# Mutational analysis of a minibinder against N6AMT1

The binder covered a surface of β-strands, flanking helices and loops on the methyltransferase N6AMT1 from Chromadorea. The target sequence may represent one domain of the protein. All structures and binding effects described here were computed, and none was measured experimentally.

Target sequence: MSIPTPQYRLSAIRSHDVYEPSEDTFLLIDAIEKDIKEIRSRNPRIVLEIGCGSGVVSTFVNQALGGNVTSLATDLNPHALDVTLETAKLNDIKIDVVRTDLEQGLENLTGKVDVLLFNPPYVPTDDDPKSNIELTYAGGKTGRSTLDRLLPRVPDLLSDNGVFYLVALHANNIPYLLEHSTRLKASISMELY

Starting binder, 87 residues: MTPREEEREKREERFENPPDDYQVIVMKDGSFVVRGQVEDPRLIIVRKSLPSDEEVEIEVLSREESREFIEEHREEVREYLRRLREV

Here is the predicted structure of the unmutated complex.
């Protein structure tokens, strides 16, 4: 009954300093798979992934929803967008990509996103990132610097039936993450110790 | 075995040996979250969805309050932890 992991080309991912599918990627996919019947019952049409990286998560979600969705993905790294398009092609699905910072430039999606996905850089760091690979994990002193820029916008992005999935660490202040936005219910869908 | 299958197996093994201490976070509507020690690093998936009529407010229970909560709600907590393991 498991939905298979999308095919991806590891050599392309590594050669372009794109974040390789890892334990966080797989935890997010497993959480979505666990919830997939409930997600389908929401009749989703628009999926948005912020920071698409290799495209594995977006591709998985598109496949799991039977291809009746518009899948959009953003990344600051143009190589991640190219890898995402390749991953989508390998799995016979379509993802529309946008090079931008978080959701900037997508104001037309206000109130329309049915599935929102974000695996932010969450590793606490003291120094500014020096490379594309460091950008994939550097979360500033709190581990939340990029996440804190998106969180206030999430309630406005989501449709009436929208759902948001976020990858986080303990150092990301879990009580804060659960309580953030008085307009949204929160729960922990899955954990990895 | 694929990388995803390897990570799933690690996750299942870990739940068979849970942390000694748990922290409970209780929400205004009576639902709750149980997590390991504050200092134990873990990766979580947070889900947020269409709001209810009420604001989400939380109470982070002390270590002692969490132990009391778990004893009072043992079956509910056991089911919660079981669900975190299943895919």
């Amino acid at each position: 009954m498991s939905i298979p992991t999308p095919q991806y080309r590891l050599s392309a991912i590594r050669s372009h300093d794109v974040y390789e599918p890892s334990e966080d990627t797989f935890l997010l996919i497993d959480a979505i798979e666990k919830d997939i019947k409930e997600i389908r019952s929401r009749n989703p049409r628009i999926v948005l992934e912020i920071g698409c990286g290799s495209g594995v998560v977006s591709t998985f979600v598109n496949q799991a929803l039977g291809g009746n969705v518009t899948s959009l993905a953003t990344d600051l790294n143009p190589h991640a967008l190219d890898v995402t398009l390749e991953t989508a092609k390998l799995n016979d699905i379509k993802i529309d990509v946008v090079r931008t910072d978080l959701e900037q430039g997508l104001e037309n999606l206000t109130g329309k996103v049915d599935v929102l996905l974000f695996n932010p850089p969450y590793v606490p760091t003291d120094d500014d990132p020096k490379s594309n690979i460091e950008l994939t994990y550097a979360g500033g002193k709190t581990g939340r610097s990029t996440l804190d820029r998106l969180l206030p916008r999430v309630p406005d992005l989501l449709s009436d039936n929208g759902v948001f999935y976020l990858v986080a660490l303990h150092a990301n202040n879990i009580p804060y993450l659960l309580e953030h936005s008085t307009r949204l219910k929160a729960s922990i869908s899955m954990e990895l110790y | 075995m694929t990388p995803r299958e390897e990570e799933r197996e690690k996750r299942e093994e870990r739940f068979e040996n849970p942390p000694d201490d748990y922290q409970v976070i209780v929400m205004k509507d009576g639902s709750f979250v149980v997590r390991g020690q504050v200092e134990d690093p873990r990766l979580i998936i947070v889900r947020k969805s269409l709001p209810s009529d009420e604001e989400v407010e939380i109470e982070v229970l002390s270590r002692e309050e969490s132990r009391e909560f778990i004893e009072e709600h043992r079956e509910e907590v056991r089911e919660y932890l079981r669900r975190l393991r299943e895919v």

The starting design had no reliably predicted binding pose. Each trial mutated the best binder so far, called the parent, and was compared with it.

## Trial 1: Glu55→Pro

Introduced into the starting binder, Glu55→Pro was a predicted improvement for binding. A pose could now be assigned, but the loop proline only grazed target Thr182, so its contacts did not explain the gain. Proline may have helped by stiffening the loop. The mutant became the parent.

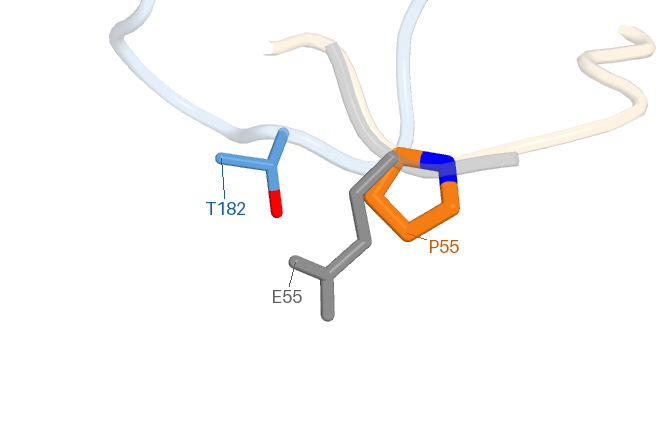
Glu55→Pro beside target Thr182, with the old side chain gray, the new one orange and target residues blue, as in all close-ups. Each close-up shows one of several predicted models, with close polar atoms joined by dashes; the text counts only contacts that most of the models share.

## Trial 2: Arg42→Ser/Lys48→Arg

The Arg42→Ser/Lys48→Arg mutant looked like a step backward for predicted binding and had no reliable pose. In the parent, loop residue Arg42 formed a salt bridge with target Glu191, which serine could not replace. Lys48, in the third strand, hydrogen-bonded to the backbone of target Leu177, Leu178 and His180, where arginine may have fitted less well. Either mutation could have been responsible, and neither was kept.

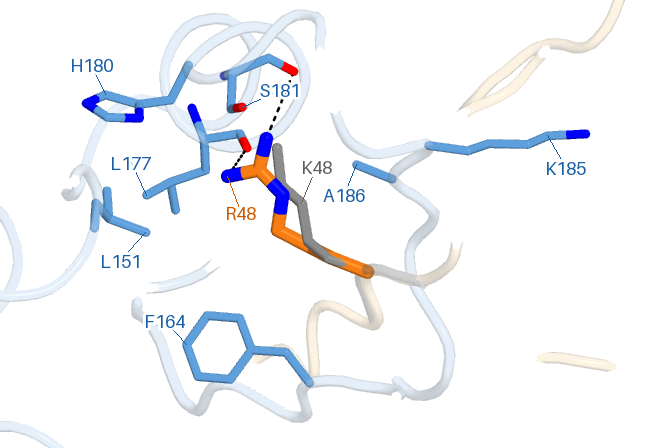
Lys48→Arg with target Phe164, Leu177, His180 and neighbors.

## Trial 3: Leu50→Glu

Leu50→Glu was predicted to give a far worse binder and was discarded. This third-strand leucine had packed against target Leu184, with its backbone bonded to target Gly162 and Arg42. The mutant lacked a credible pose, perhaps because a charge was poorly accommodated beside Leu184 in this arrangement.

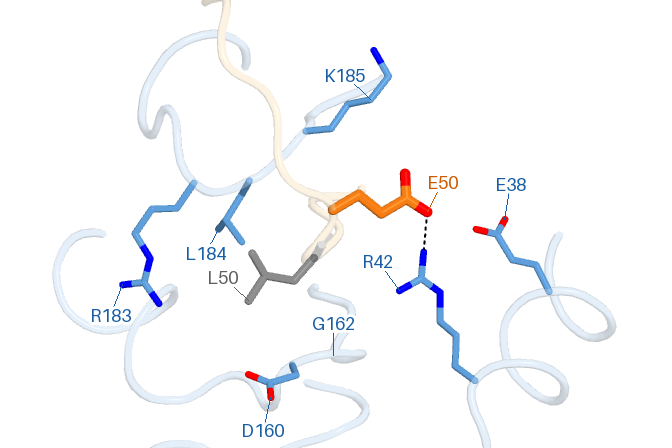
Leu50→Glu with target Glu38, Arg42, Gly162, Leu184 and neighbors.

## Trial 4: Val33→Ile

Val33→Ile was a setback for predicted binding and was not retained. Val33, in the second strand, lay against target Leu178 and Ile188. Isoleucine preserved the hydrophobic character but yielded no dependable pose, suggesting little room for an extra methyl group.

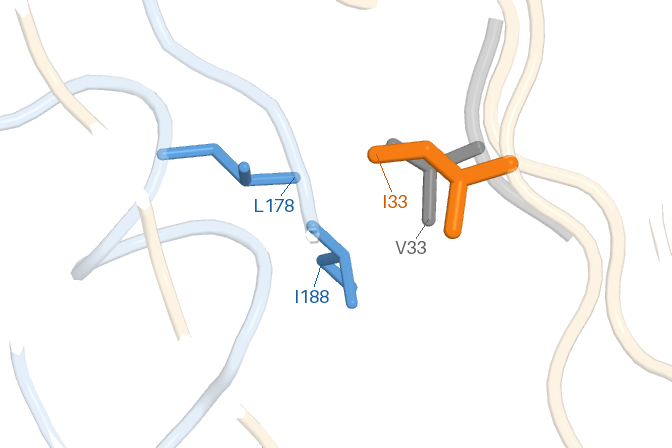
Val33→Ile with target Leu178 and Ile188.

## Trial 5: Leu84→Val

The Leu84→Val mutant looked like a large step backward in the predictions and was rejected. From the third helix, Leu84 had contacted target Ile188, Met190 and Glu191. With valine the pose became uncertain. Its shorter, β-branched side chain may have filled the site less well and destabilized the helix.

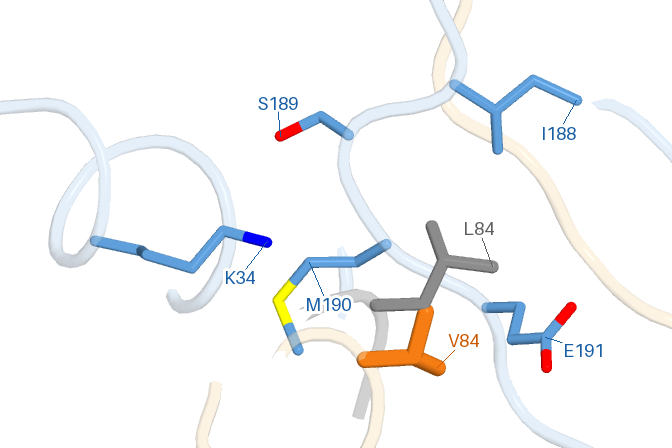
Leu84→Val, overlaid on the parent's pose, with target Ile188, Met190, Glu191 and neighbors.

## Trial 6: Arg4→Lys

Arg4→Lys was predicted to give a worse binder, without a reliable pose, and was dropped. In the first helix, Arg4 formed salt bridges with target Asp30 and Glu33 and hydrogen bonds with target Ile3 and Thr5. Lysine kept the charge but probably could not span this network as the broader guanidinium group had.

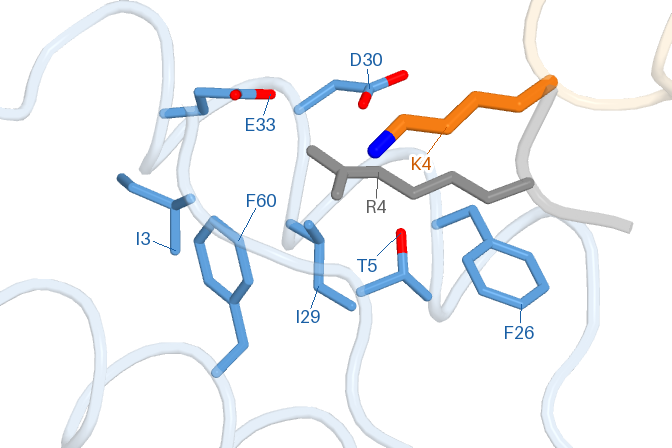
Arg4→Lys with target Ile3, Thr5, Asp30, Glu33 and neighbors.

## Trial 7: Ile44→Pro/Arg47→Leu

Introduced together, Ile44→Pro/Arg47→Leu produced a large improvement in predicted binding. Both positions lay in the third strand, and both changed partners. Ile44 had paired through its backbone with target Ala168, whereas Pro44 paired with target Leu192 and packed against Glu23, Asp24 and Leu27. Arg47 had paired with target Ser187 and formed salt bridges with Asp35 and Glu38. Leu47 instead paired with target Leu166 and nestled among that residue, Leu177 and Ile188.

These changes suggested that the strand had shifted register, turning position 47 toward a hydrophobic patch suited to leucine. Elsewhere, binder Arg11 gained contact with target Met190, while binder Arg42 lost its bond to target His170. The two mutations could not be credited separately, and both were carried forward.

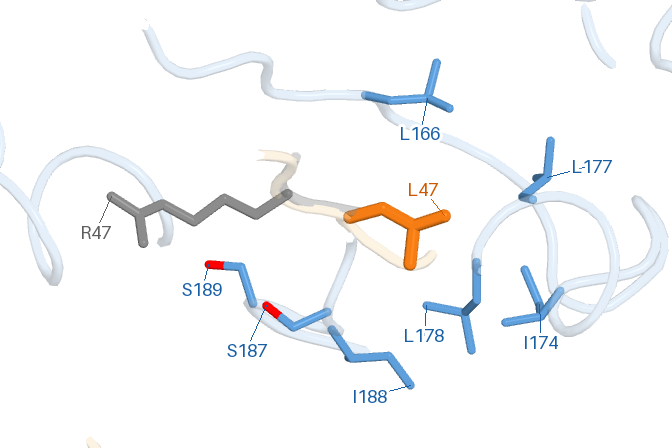
Arg47→Leu with target Leu166, Leu177, Ile188 and neighbors.

## Trial 8: Arg14→Glu/Leu43→Phe

The Arg14→Glu/Leu43→Phe mutant looked much worse in the predictions and was not kept. Arg14, in the first helix, had only brushed target Glu23, Leu192 and Tyr193, while Glu14 packed against Tyr193. Loop residue 43 still contacted target Leu192 and Tyr193 but lost its backbone bond to His170. Either the bulkier ring or an acid near Glu23 might have been unfavorable.

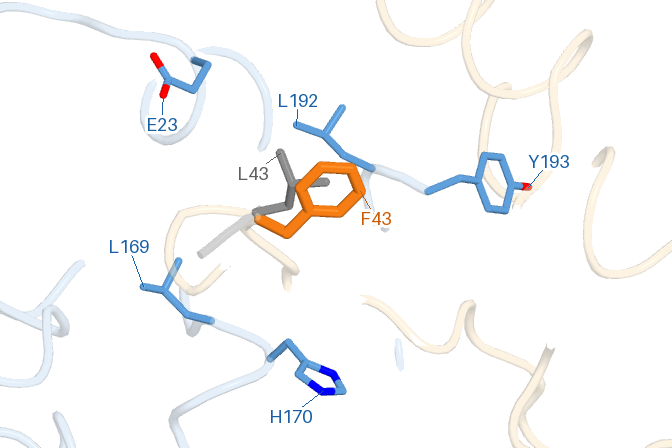
Leu43→Phe with target His170, Leu192, Tyr193 and neighbors.

## Trial 9: Pro3→Tyr/Arg35→Lys

Pro3→Tyr/Arg35→Lys was predicted to be roughly neutral, so the parent stood. In the first helix, Tyr3 rested on target Phe26 as proline had. In the second strand, Lys35 preserved arginine's hydrogen bond to target His170 and its packing against Ile174 and Ile188. The replacements apparently served the same roles.

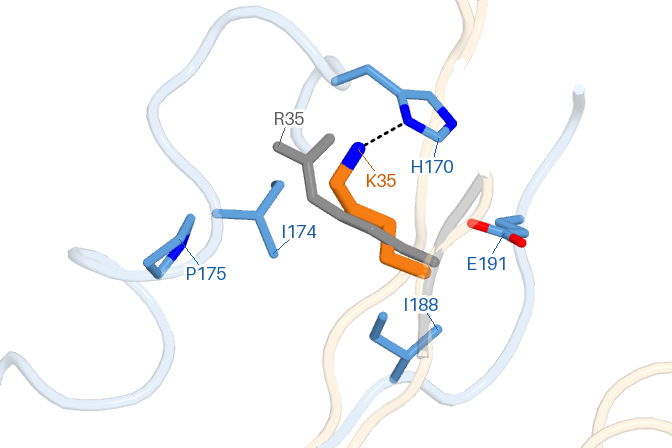
Arg35→Lys with target His170, Ile174, Ile188 and neighbors.

## Trial 10: Leu43→Ile/Pro55→Arg

In this parent, Leu43→Ile/Pro55→Arg was a setback for predicted binding and was rejected. Ile43 retained leucine's contacts, and Arg55 lay closer against target Thr182 than proline had. However, backbone bonds from binder Gly36 to target Glu191 and from binder Pro44 to target Leu192 disappeared. Those losses may have mattered, but could not be assigned to either loop mutation.

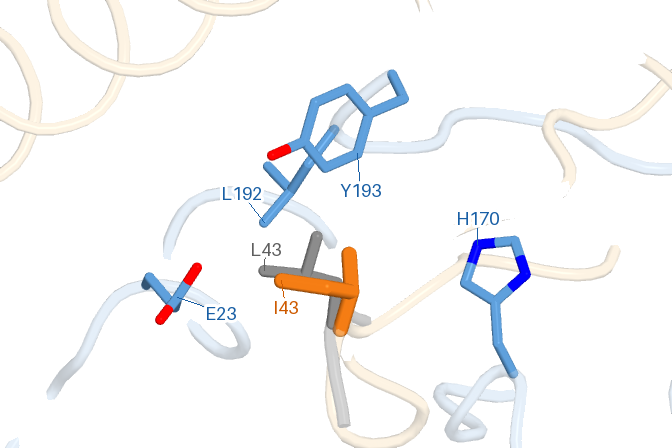
Leu43→Ile with target Glu23, His170, Leu192 and Tyr193.

## Trial 11: Pro44→Leu

The Pro44→Leu mutant looked like a major step backward for predicted binding, and proline was retained. Leucine kept the backbone bond to target Leu192, left Leu27 and reached Tyr122 and Leu169. Meanwhile, binder Gly36 and Pro41 lost backbone bonds to target Glu191 and His170, respectively. The compact, rigid proline probably positioned the preceding loop better.

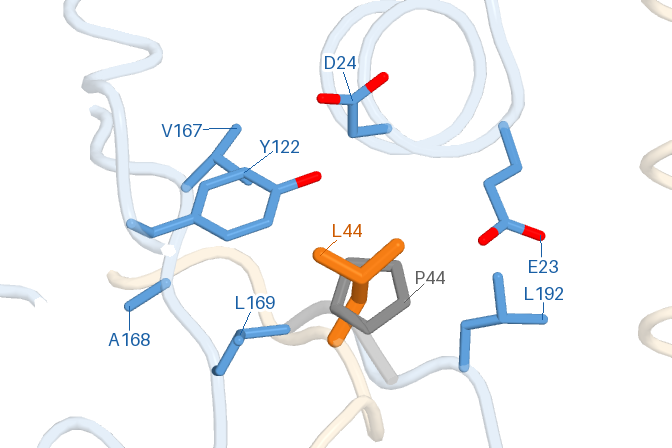
Pro44→Leu with target Glu23, Asp24, Tyr122, Leu169, Leu192 and neighbors.

## Trial 12: Val56→Tyr

Val56→Tyr was predicted to bind about as well as the parent and was not adopted. This loop residue kept its contact with target Lys185 and added a hydrogen bond to the Ala186 backbone. Binder Ser52 lost its packing against Lys185, possibly offsetting the gain.

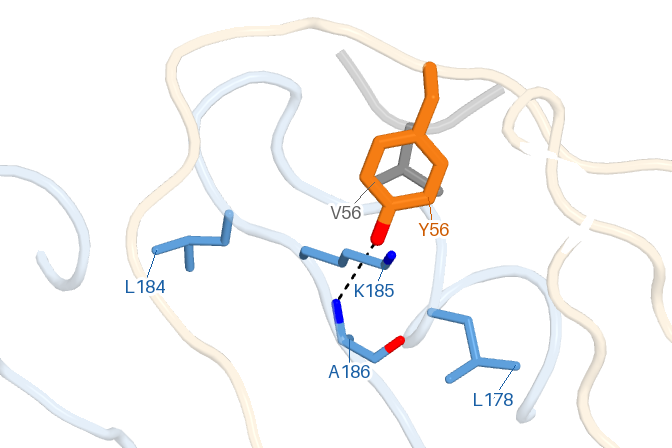
Val56→Tyr with target Leu178, Leu184, Lys185 and Ala186.

## Trial 13: Arg8→His/Asp29→Tyr

Arg8→His/Asp29→Tyr was a neutral change for predicted binding and was not carried forward. In the first helix, histidine replaced salt bridges to target Asp30 and Glu33 with a hydrogen bond and packing at Asp30. In a loop, Tyr29 gave up aspartate's salt bridge to target Lys185 and made no persistent contact. These ion pairs therefore appeared dispensable.

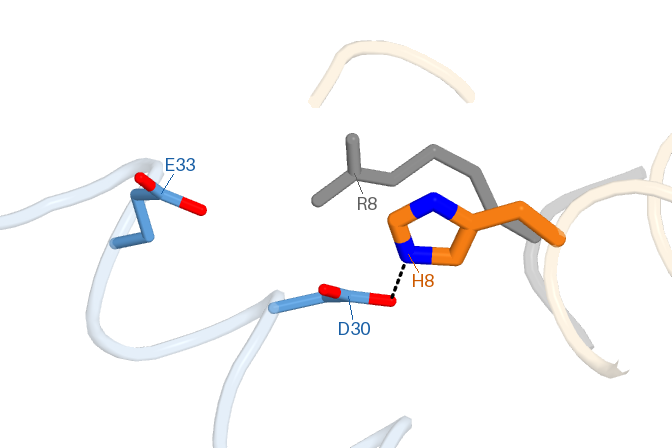
Arg8→His with target Asp30 and Glu33.

## Trial 14: Arg11→Glu

The Arg11→Glu mutant looked far worse in the predictions and was discarded. From the first helix, Arg11 had formed a salt bridge with target Asp30 and lain across Leu27, Met190 and Leu192. Glu11 made no lasting contact, and binder Pro3 and Arg4 lost contacts with target Phe26 and Thr5, respectively. Charge reversal facing an acidic surface probably displaced the helix.

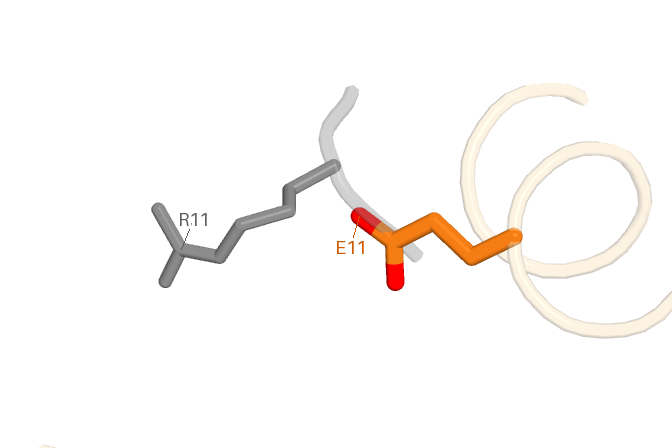
Arg11→Glu, with the parent overlaid on the new pose and no target residue near enough to be drawn.

## Trial 15: Phe15→Tyr/Leu50→Glu

Phe15→Tyr/Leu50→Glu was predicted to give a better binder and became the parent. In the first helix, Tyr15 preserved the packing against target Tyr193 and added a hydrogen bond to the Glu191 backbone. Glu50 kept its backbone pairing with target Lys185 and traded packing against Val163 for a salt bridge with target Arg42, despite the nearby Glu38.

Leu50→Glu alone had been strongly unfavorable in trial 3, but position 50 had different neighbors then. The rearranged strand may have made the charge acceptable, although its effect could not be separated from that of Tyr15.

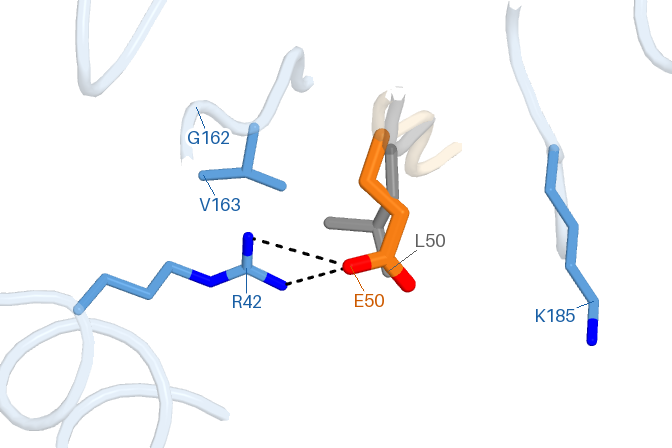
Leu50→Glu with target Arg42, Gly162, Val163 and Lys185.

## Trial 16: Glu7→Tyr

Introduced into this parent, Glu7→Tyr improved predicted binding and was kept. Glu7, in the first helix, had placed a negative charge near target Glu23. Tyrosine retained packing against Glu23 and Phe26 and added a hydrogen bond to target Asp30. Binder Arg14 gained a salt bridge with Glu23, while binder Arg8 lost its salt bridges. Relief of repulsion and the new ring contacts probably outweighed that loss.

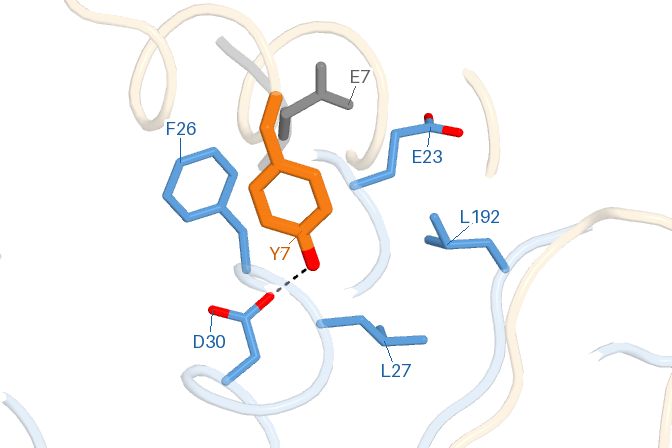
Glu7→Tyr with target Glu23, Phe26, Leu27, Asp30 and Leu192.

## Trial 17: Leu47→Met/Lys48→Met

The Leu47→Met/Lys48→Met mutant looked like a wash for predicted binding, and the parent was retained. Both third-strand residues kept their backbone pairing. Met47 stayed against target Leu177, exchanging Leu166 and Ile188 packing for Ile174 and Leu178. Met48 still lay against target Val163 and Tyr165. It lost lysine's salt bridges to target Asp35 and Glu38 but also its repulsion from target Arg42, changes that may have partly canceled.

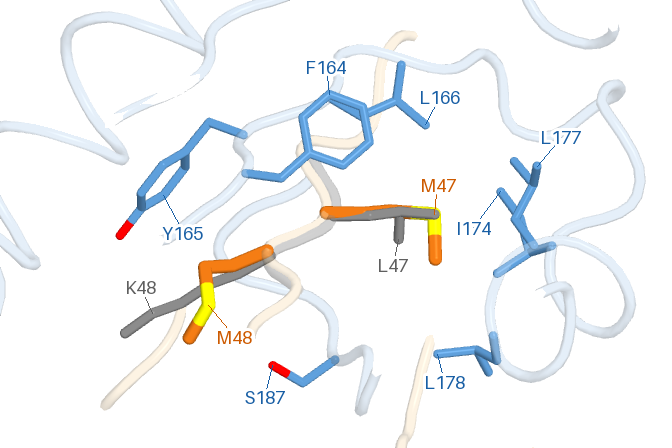
Leu47→Met/Lys48→Met with target Tyr165, Leu166, Ile174, Leu177, Leu178 and neighbors.

## Final design and target preferences

The best design came from trial 16 and carried Glu7→Tyr/Phe15→Tyr/Ile44→Pro/Arg47→Leu/Leu50→Glu/Glu55→Pro. It was predicted to bind far better than the starting design, with a confidently modelled interface.

Final sequence: MTPREEYREKREERYENPPDDYQVIVMKDGSFVVRGQVEDPRLPIVLKSEPSDEPVEIEVLSREESREFIEEHREEVREYLRRLREV

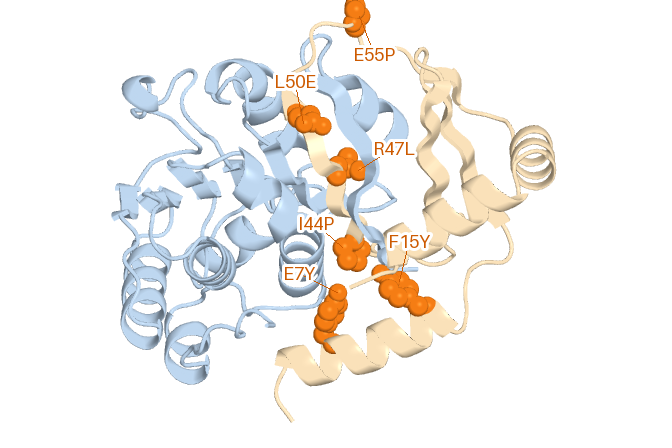
The final complex, with the target pale blue, the binder pale orange and side chains differing from the start as orange spheres.

The predictions favored an interface built on binder residues 44–50, paired through their backbone with target strands on either side. They favored proline at 44 and a hydrophobic residue, leucine or methionine, at 47 near target Leu177. Position 48 accepted lysine or methionine, and glutamate at 50 was accommodated once it faced target Arg42 in the rearranged pose.

Against the acidic target surface of Glu23, Asp30 and Glu33, the predictions favored arginine at binder positions 4 and 11 and tyrosine at 7. Tyr15 and Leu43 covered target Leu192 and Tyr193, although neither was tested alone. Binder positions 3, 8, 29, 35 and 56 tolerated the substitutions tried.

The changes to avoid were acids at binder positions 7 and 11, leucine at 44 and, at least in the earlier pose, lysine at 4, isoleucine at 33 and valine at 84. Added side-chain contacts did not reliably help, particularly when backbone hydrogen bonds around target His170 and Glu191 were lost.